The target is an AlpA family phage regulatory protein from Acinetobacter.

Target sequence: MSESTKKWLLLKEIASYSAQPEKQHVYKSGLNKGKVKIIKARPAKSGLLPVSEKTIWSWIRAGKFPKPIPLSESIRVWRVEEINEWISKKEEGITHE

Starting nanobody, numbered sequentially along the chain: DVQLVESGGGSVQAGGSLRLSCAASGKTFSIRNMGWFRQAPGKEREGVAAGIRGLDSTYYADSVKGRFTVSLDNAENTVYLQMNSLKPEDTALYYCAAGRLIPYSPDMEKYMNYWGQGTQVTVSS

Structure prediction before any mutation:
């Protein structure tokens, strides 16, 4: 039986998340107007990098982080090797000001 | 920096079990993997098992699959190795290792930056 190797990473695996309590969302328009959606609580999670999804997207927009590979309209991935190269460059290029 | 301290080694009869522990201290924030290596007298050091922080991915040497289980406690920065059905061939100095990169191949050693001093495991027949 072959051993599966982790070759792809999702944004949710890379990013870190703070704990979020349960929330209610009230629809403001459309057929569901006035109805309540329960958004389930989420525990804190330390990802592979100590930064939020928002920060990662900001870095991508600024050209400071590798762009994802779109596998589909809803699925974006990174190669593990690519993230490792980024990590290595950051550790080699540390400057003290 | 990062310091690794192993514990749990010792002597056991063949068929027995041991549990190794390794705690990391210092700048542990940057550790993305932890694992175990072993070296028997006169042999090259070999990878035994490793895990990745926050993921379900684990890696095992073929010789220990089904007998050994690696687990990470990310909150305590500790890696464990549960060794069951021990054989005399498992006799070795077992090293804890940790690294800053994400392993994606069975060659675990290239991902390691920090090493413990080792703990002896001896399995008698």
């Amino acid at each position: 039986m072959s051993e599966s190797t982790k070759k792809w990473l999702l944004l949710k695996e890379i990013a870190s998340y703070s704990a979020q309590p349960e929330k209610q969302h009230v629809y403001k328009s459309g057929l569901n107007k006035g109805k309540v959606k329960i958004i389930k609580a989420r525990p804190a999670k330390s990802g592979l990098l100590p930064v939020s999804e928002k920060t990662i997207w900001s870095w991508i927009r600024a050209g400071k982080f590798p762009k994802p590979i779109p596998l589909s309209e809803s699925i974006r991935v990174w190669r593990v090797e690519e993230i490792n190269e980024w990590i290595s460059k950051k550790e080699e290029g540390i400057t003290h000001e | 920096d990062v310091q690794l301290v192993e514990s749990g080694g010792g002597s056991v009869q063949a068929g027995g079990s041991l549990r190794l522990s390794c705690a990391a201290s210092g700048k542990t924030f940057s550790i993305r993997n932890m694992g175990w290596f072993r070296q028997a007298p006169g042999k090259e050091r070999e990878g035994v098992a490793a895990g990745i922080r926050g993921l379900d991915s684990t890696y095992y040497a073929d010789s220990v699959k089904g007998r050994f289980t690696v687990s990470l406690d990310n909150a305590e920065n500790t890696v464990y190795l549960q060794m069951n059905s021990l054989k005399p061939e498992d006799t070795a100095l077992y090293y804890c290792a940790a690294g800053r990169l994400i392993p994606y191949s069975p060659d675990m050693e290239k991902y390691m930056n920090y090493w413990g001093q080792g703990t002896q495991v001896t399995v008698s027949s």

All structures and binding effects described here come from computation, and none has been measured.

## Valine at 32

The binder's R32, in CDR1, hydrogen-bonds to the backbone of target L48 and rests against I87. What does R32→V do?

It is expected to reduce affinity. Valine touches L48 but loses the hydrogen bond and the I87 contact, probably because it has neither arginine's reach nor its polar tip. R32 stays.

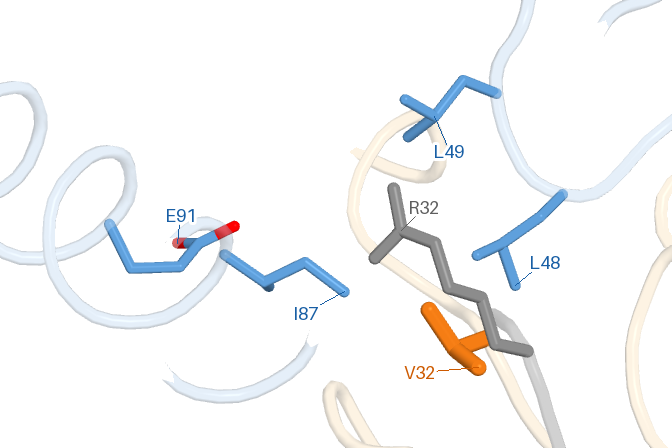
R32→V beside target L48, I87 and E91, with the old side chain gray, the new one orange and target residues blue. These views use one predicted model apiece and draw its polar contacts as dashes; the text goes by what most predictions agree on, which may be fewer bonds.

## Alanine at 101

In CDR3, L101 lies against the target's helical N84 and I87. Can L101→A do the same job?

Predicted binding is reduced, and the mutant has no reliable docked structure. A methyl group likely covers too little of this helix, so leucine remains.

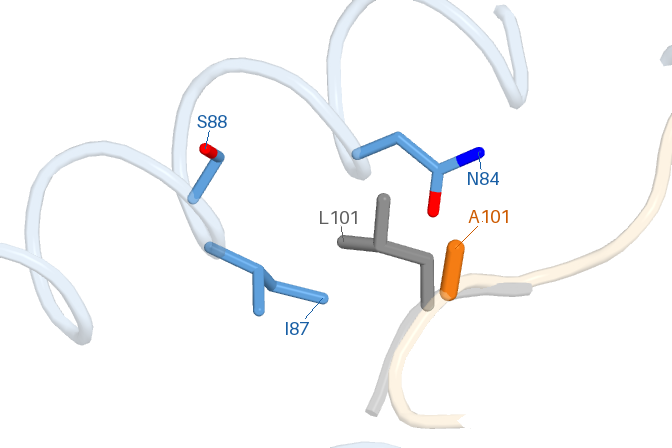
L101→A with target N84, I87 and S88.

## Leucine at 29

F29, in CDR1, has no lasting contact with the target. Does F29→L matter?

Predicted binding is essentially unchanged. Leucine finds no steady partner either, suggesting that this position contributes little. The parent sequence is retained.

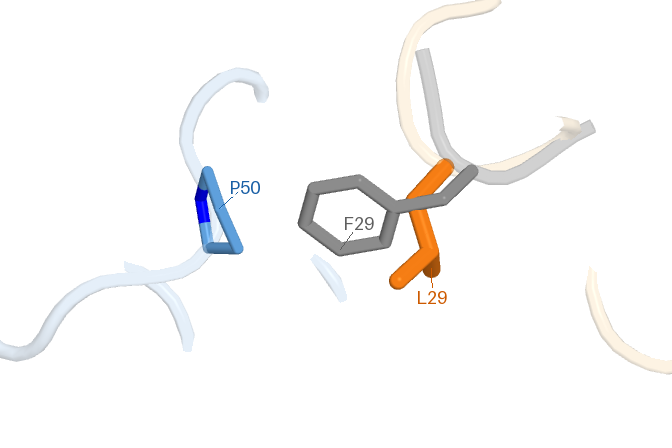
F29→L near target P50.

## Positions 104 to 106

In CDR3, Y104 leans on target V80 and E81, S105 grazes T5, and P106 has no regular partner. What follows from Y104→R, S105→D and P106→G together?

The modelled interface improves, and this mutant becomes the parent sequence. R104 keeps tyrosine's contacts, adding a salt bridge to E81 and a backbone-to-backbone hydrogen bond with K6. D105 brushes S4, while G106 brushes M1 and S2. Elsewhere, the binder's R32 settles against L48, and its R53 against S46 and G47. Exchanging rigid proline for glycine may let the loop fit better, but no single replacement can be credited.

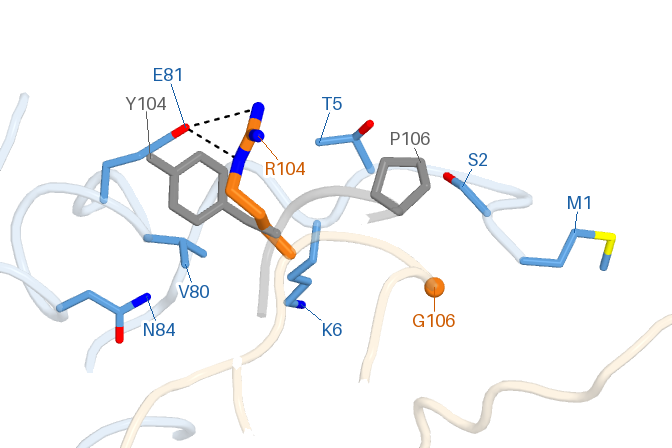
Y104→R and P106→G with target M1, S2, K6, V80 and E81.

## Methionine at 29

The binder's F29 still lacks a stable contact. What about the flexible side chain introduced by F29→M?

Little changes in predicted binding. M29 reaches target P50, and the binder's Y59 gains a hydrogen bond to the S4 backbone, but its R53 leaves S46 and G47. These shifts may cancel out, and F29 is kept.

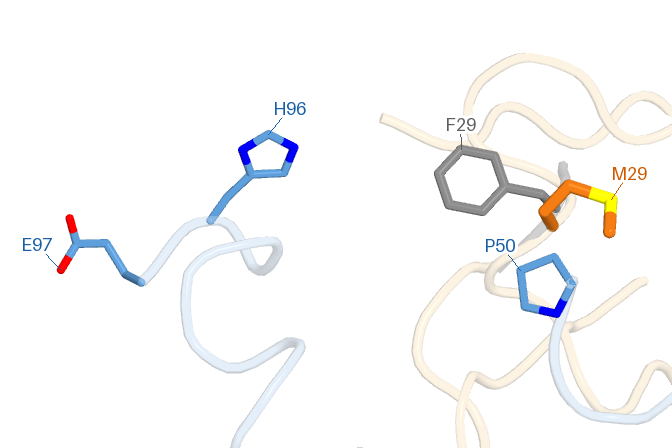
F29→M with target P50, H96 and E97.

## Threonine at 57

S57, in CDR2, makes no consistent target contact. What is the effect of adding a methyl group through S57→T?

The replacement is expected to enhance affinity and joins the parent sequence. T57 only skims target K6, and the binder's R53 loses its packing against S46, so the contacts do not explain the gain. The branched side chain might steady the loop.

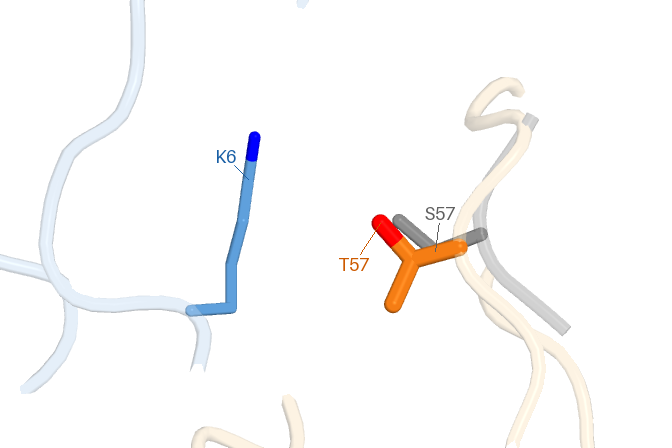
S57→T beside target K6.

## Methionine at 59

Y59, in CDR2, now rests on S4 near the target's N-terminus. How does Y59→M fare?

The modelled interface deteriorates. Both M59 and the binder's A50 contact target M1, while R104 loses its backbone hydrogen bond with K6. The aromatic ring may help position the target's N-terminal segment, and it stays.

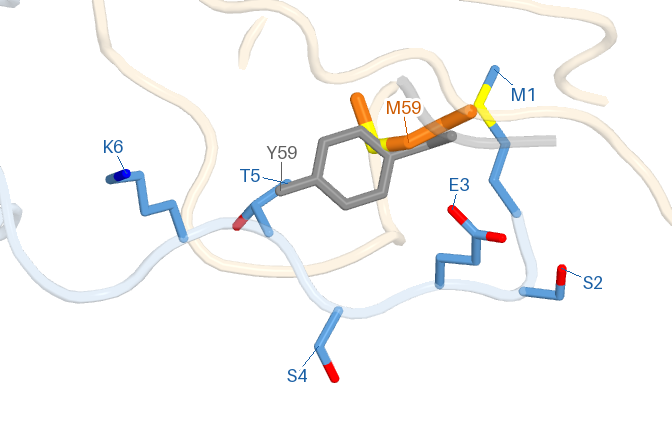
Y59→M along target residues M1 to K6.

## Positions 101, 102 and 106

The binder's L101 covers target N84 and I87. I102 nestles among L48, V80, I83 and I87, with its backbone hydrogen-bonded to N84, and G106 lightly touches M1, S2 and S4. What happens with L101→M, I102→L and G106→A?

Predicted binding is sharply reduced, and no dependable binding arrangement emerges. All three replacements are chemically mild, but reshaping adjacent hydrophobic residues together may spoil a close fit. Their separate effects are unresolved, and none is adopted.

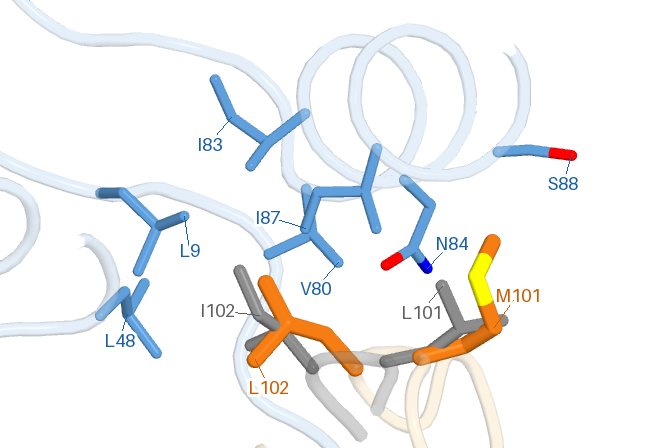
L101→M and I102→L with target L48, V80, I83, N84 and I87.

## Positions 30 and 102

S30, in CDR1, just reaches target E91, while I102 occupies the hydrophobic patch around L48 and V80. What should we expect from S30→G with I102→T?

The pair is expected to reduce affinity greatly, and the complex cannot be modelled with confidence. Threonine is branched like isoleucine but brings a hydroxyl into nonpolar surroundings. That is a likely cause, although glycine may contribute too. Both are discarded.

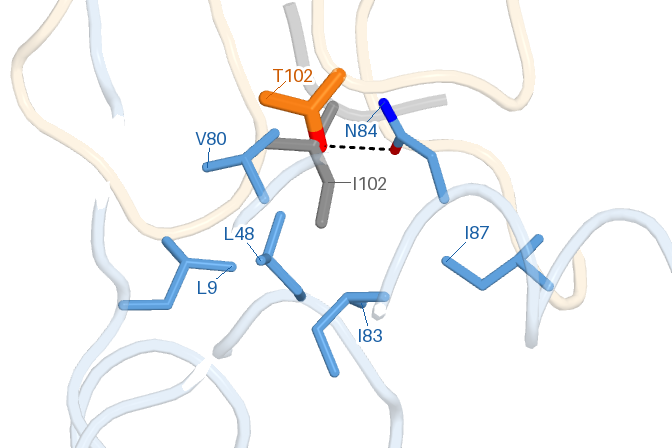
I102→T facing target L9, L48, V80, I83 and I87.

## Positions 102 and 106

I102 spans target L48, V80, I83 and I87, and G106 skirts the N-terminus. How do I102→V and G106→A compare?

Predicted binding holds about level. V102 retains L48, V80 and the backbone hydrogen bond to N84, but falls short of I83 and I87. Meanwhile A106 meets target M1 and the binder's L55 meets K6, perhaps compensating. A smaller nonpolar residue thus seems tolerable at 102 in this combination. The parent sequence stands.

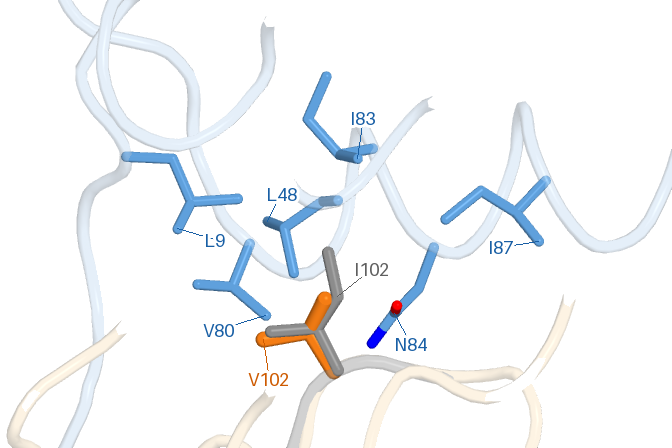
I102→V with target L48, V80, I83, N84 and I87.

## Tyrosine at 55

L55, in CDR2, sits against the target's helical E13. What comes of L55→Y, which adds a ring and a hydroxyl?

The modelled interface deteriorates badly. Tyrosine touches K6, E13 and L48 and hydrogen-bonds to E13, yet other binder residues lose their packing: R32 with L48, R53 with G47, and Y59 with S4. The ring probably makes its own contacts by displacing its neighbours. L55 is retained.

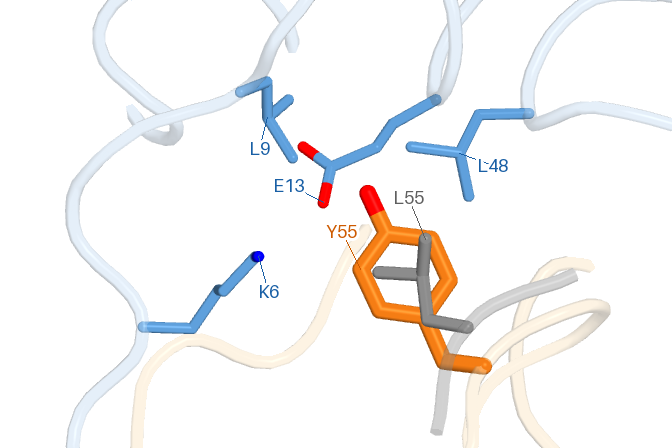
L55→Y among target K6, L9, E13 and L48.

## Tryptophan at 52

I52, also in CDR2, makes only glancing contact with target L48. What does the much larger side chain of I52→W bring?

Predicted binding falls steeply, with no trustworthy placement of the binder. A light contact need not mean spare room, and tryptophan may crowd the target or the binder's own loops. Isoleucine stays.

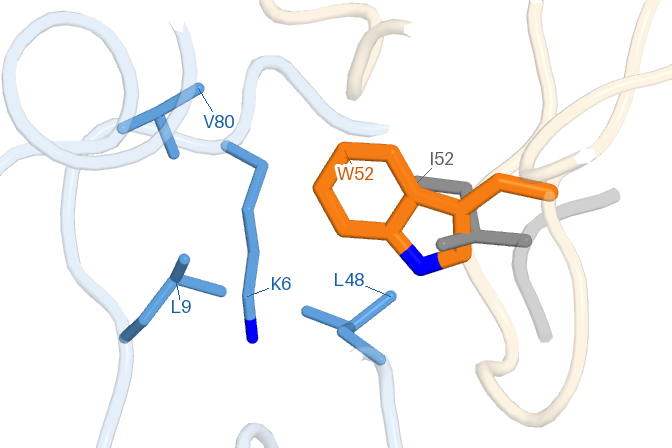
I52→W with target K6, L9, L48 and V80.

## Positions 56 and 104

D56, in CDR2, has no steady partner. R104 contacts target V80, forms a salt bridge with E81 and shares a backbone hydrogen bond with K6. Where do D56→S and R104→S lead?

Predicted binding is improved, and both enter the parent sequence. S56 remains unengaged, S104 keeps only V80, and the binder's R53 loses its packing against G47. The contacts offer no explanation, and either replacement could be responsible. The E81 salt bridge appears dispensable, at least alongside S56.

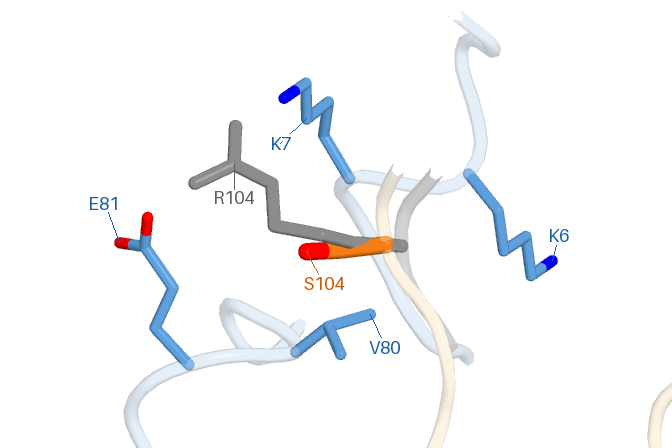
R104→S with target K6, K7, V80 and E81.

## Positions 100, 102 and 105

In CDR3, R100 lies along target E91 and forms a salt bridge with it, I102 fills the hydrophobic patch, and D105 grazes S4. What results from R100→M, I102→L and D105→Y?

A large drop in affinity is predicted, so the mutant is set aside. Uncharged M100 merely brushes I87 and E91. L102 keeps L48, V80 and the N84 hydrogen bond but loses I83 and I87, and Y105 scarcely reaches T5. Valine at 102 gave up the same contacts without an overall cost, which casts suspicion on the missing salt bridge, though leucine's shape or the new tyrosine could also matter.

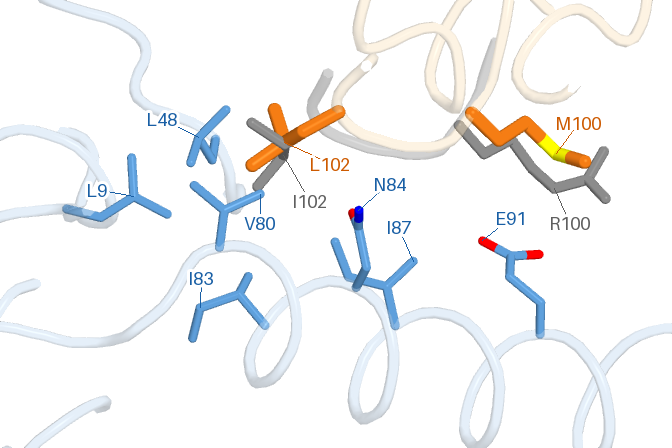
R100→M and I102→L with target L48, V80, I83, I87 and E91.

## Positions 53, 100 and 101

R53, in CDR2, lightly touches the target loop from S46 to L48. R100 pairs with E91, and L101 covers N84 and I87. What do R53→G, R100→K and L101→M do together?

They are expected to reduce affinity and are not kept. M101 preserves leucine's contacts and G53 still grazes L48. K100, however, hardly reaches E91, and the binder's R32 also loses a salt bridge it had formed with that glutamate. Positive charge alone may be insufficient without arginine's longer reach and broad tip, although the replacements are not tested separately.

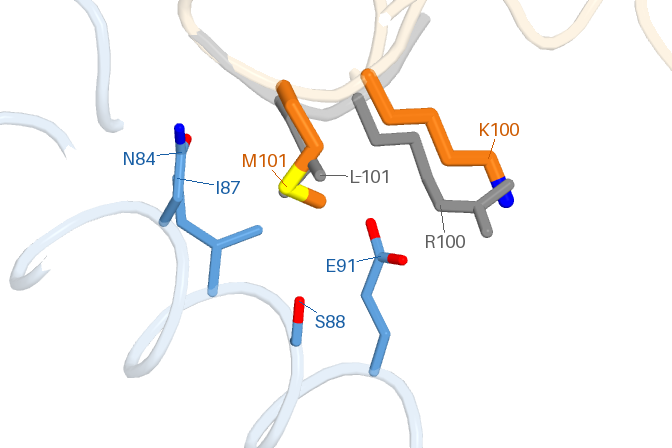
R100→K and L101→M with target N84, I87, S88 and E91.

## Positions 100 and 101

The binder's R100 and L101 lie along the target helix bearing N84, I87 and E91. How does it respond to R100→P and L101→I?

The modelled interface deteriorates severely, and the parent sequence remains. P100 has no lasting contact, and I101 only skims N84. The binder's I102 gains packing against N84, but S104 leaves V80. Proline removes the charge and restricts the backbone, while isoleucine branches closer to it than leucine does, so together they may distort CDR3.

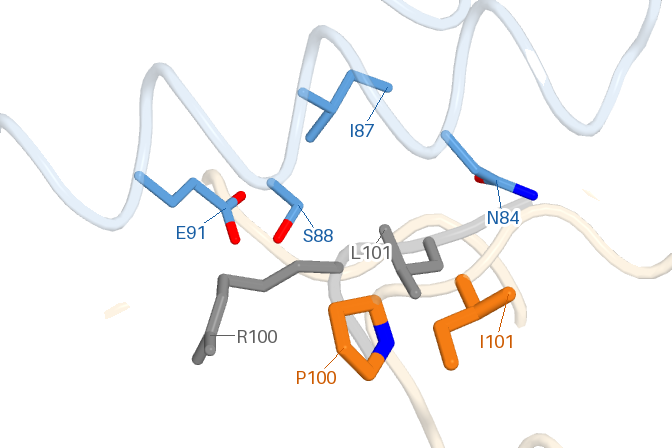
R100→P and L101→I with target N84, I87, S88 and E91.

## What this target wants

The best design carries D56→S, S57→T, Y104→S, S105→D and P106→G. Its predicted binding is much better than that of the starting nanobody, with moderate confidence in the modelled interface.

Final sequence: DVQLVESGGGSVQAGGSLRLSCAASGKTFSIRNMGWFRQAPGKEREGVAAGIRGLSTTYYADSVKGRFTVSLDNAENTVYLQMNSLKPEDTALYYCAAGRLIPSDGDMEKYMNYWGQGTQVTVSS

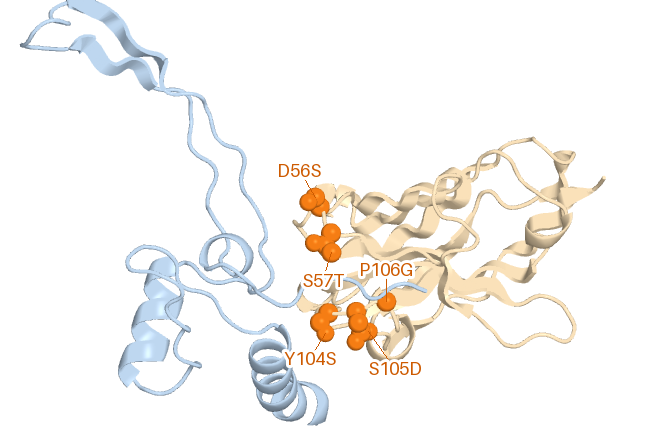
The final complex, with the target pale blue, the binder pale orange and side chains that differ from the start as orange spheres.

The predictions favor a hydrophobic centre in CDR3: leucine at 101 against target N84 and I87, and isoleucine at 102 against L48, V80, I83 and I87, with its backbone bonded to N84. Valine at 102 is tolerated alongside A106. Next to this centre, they favor arginines at 32 and 100, both paired with target E91, with R32 also holding the L48 backbone.

Around the edge, the binder's I52 meets target K6, L55 meets E13 and Y59 meets S4, while D62, K65 and M108 engage the first residues of the target chain. Small side chains suit binder positions 56, 57, 104 and 106 in the combinations tried, and position 29 accepts several hydrophobic residues.

The predictions argue against large aromatic rings at 52 or 55, shortening 32 or 101, and exchanging the ring at 59 for methionine. Less directly, since those mutants carry several replacements, they also disfavor a polar residue or leucine at 102 and the loss of arginine at 100.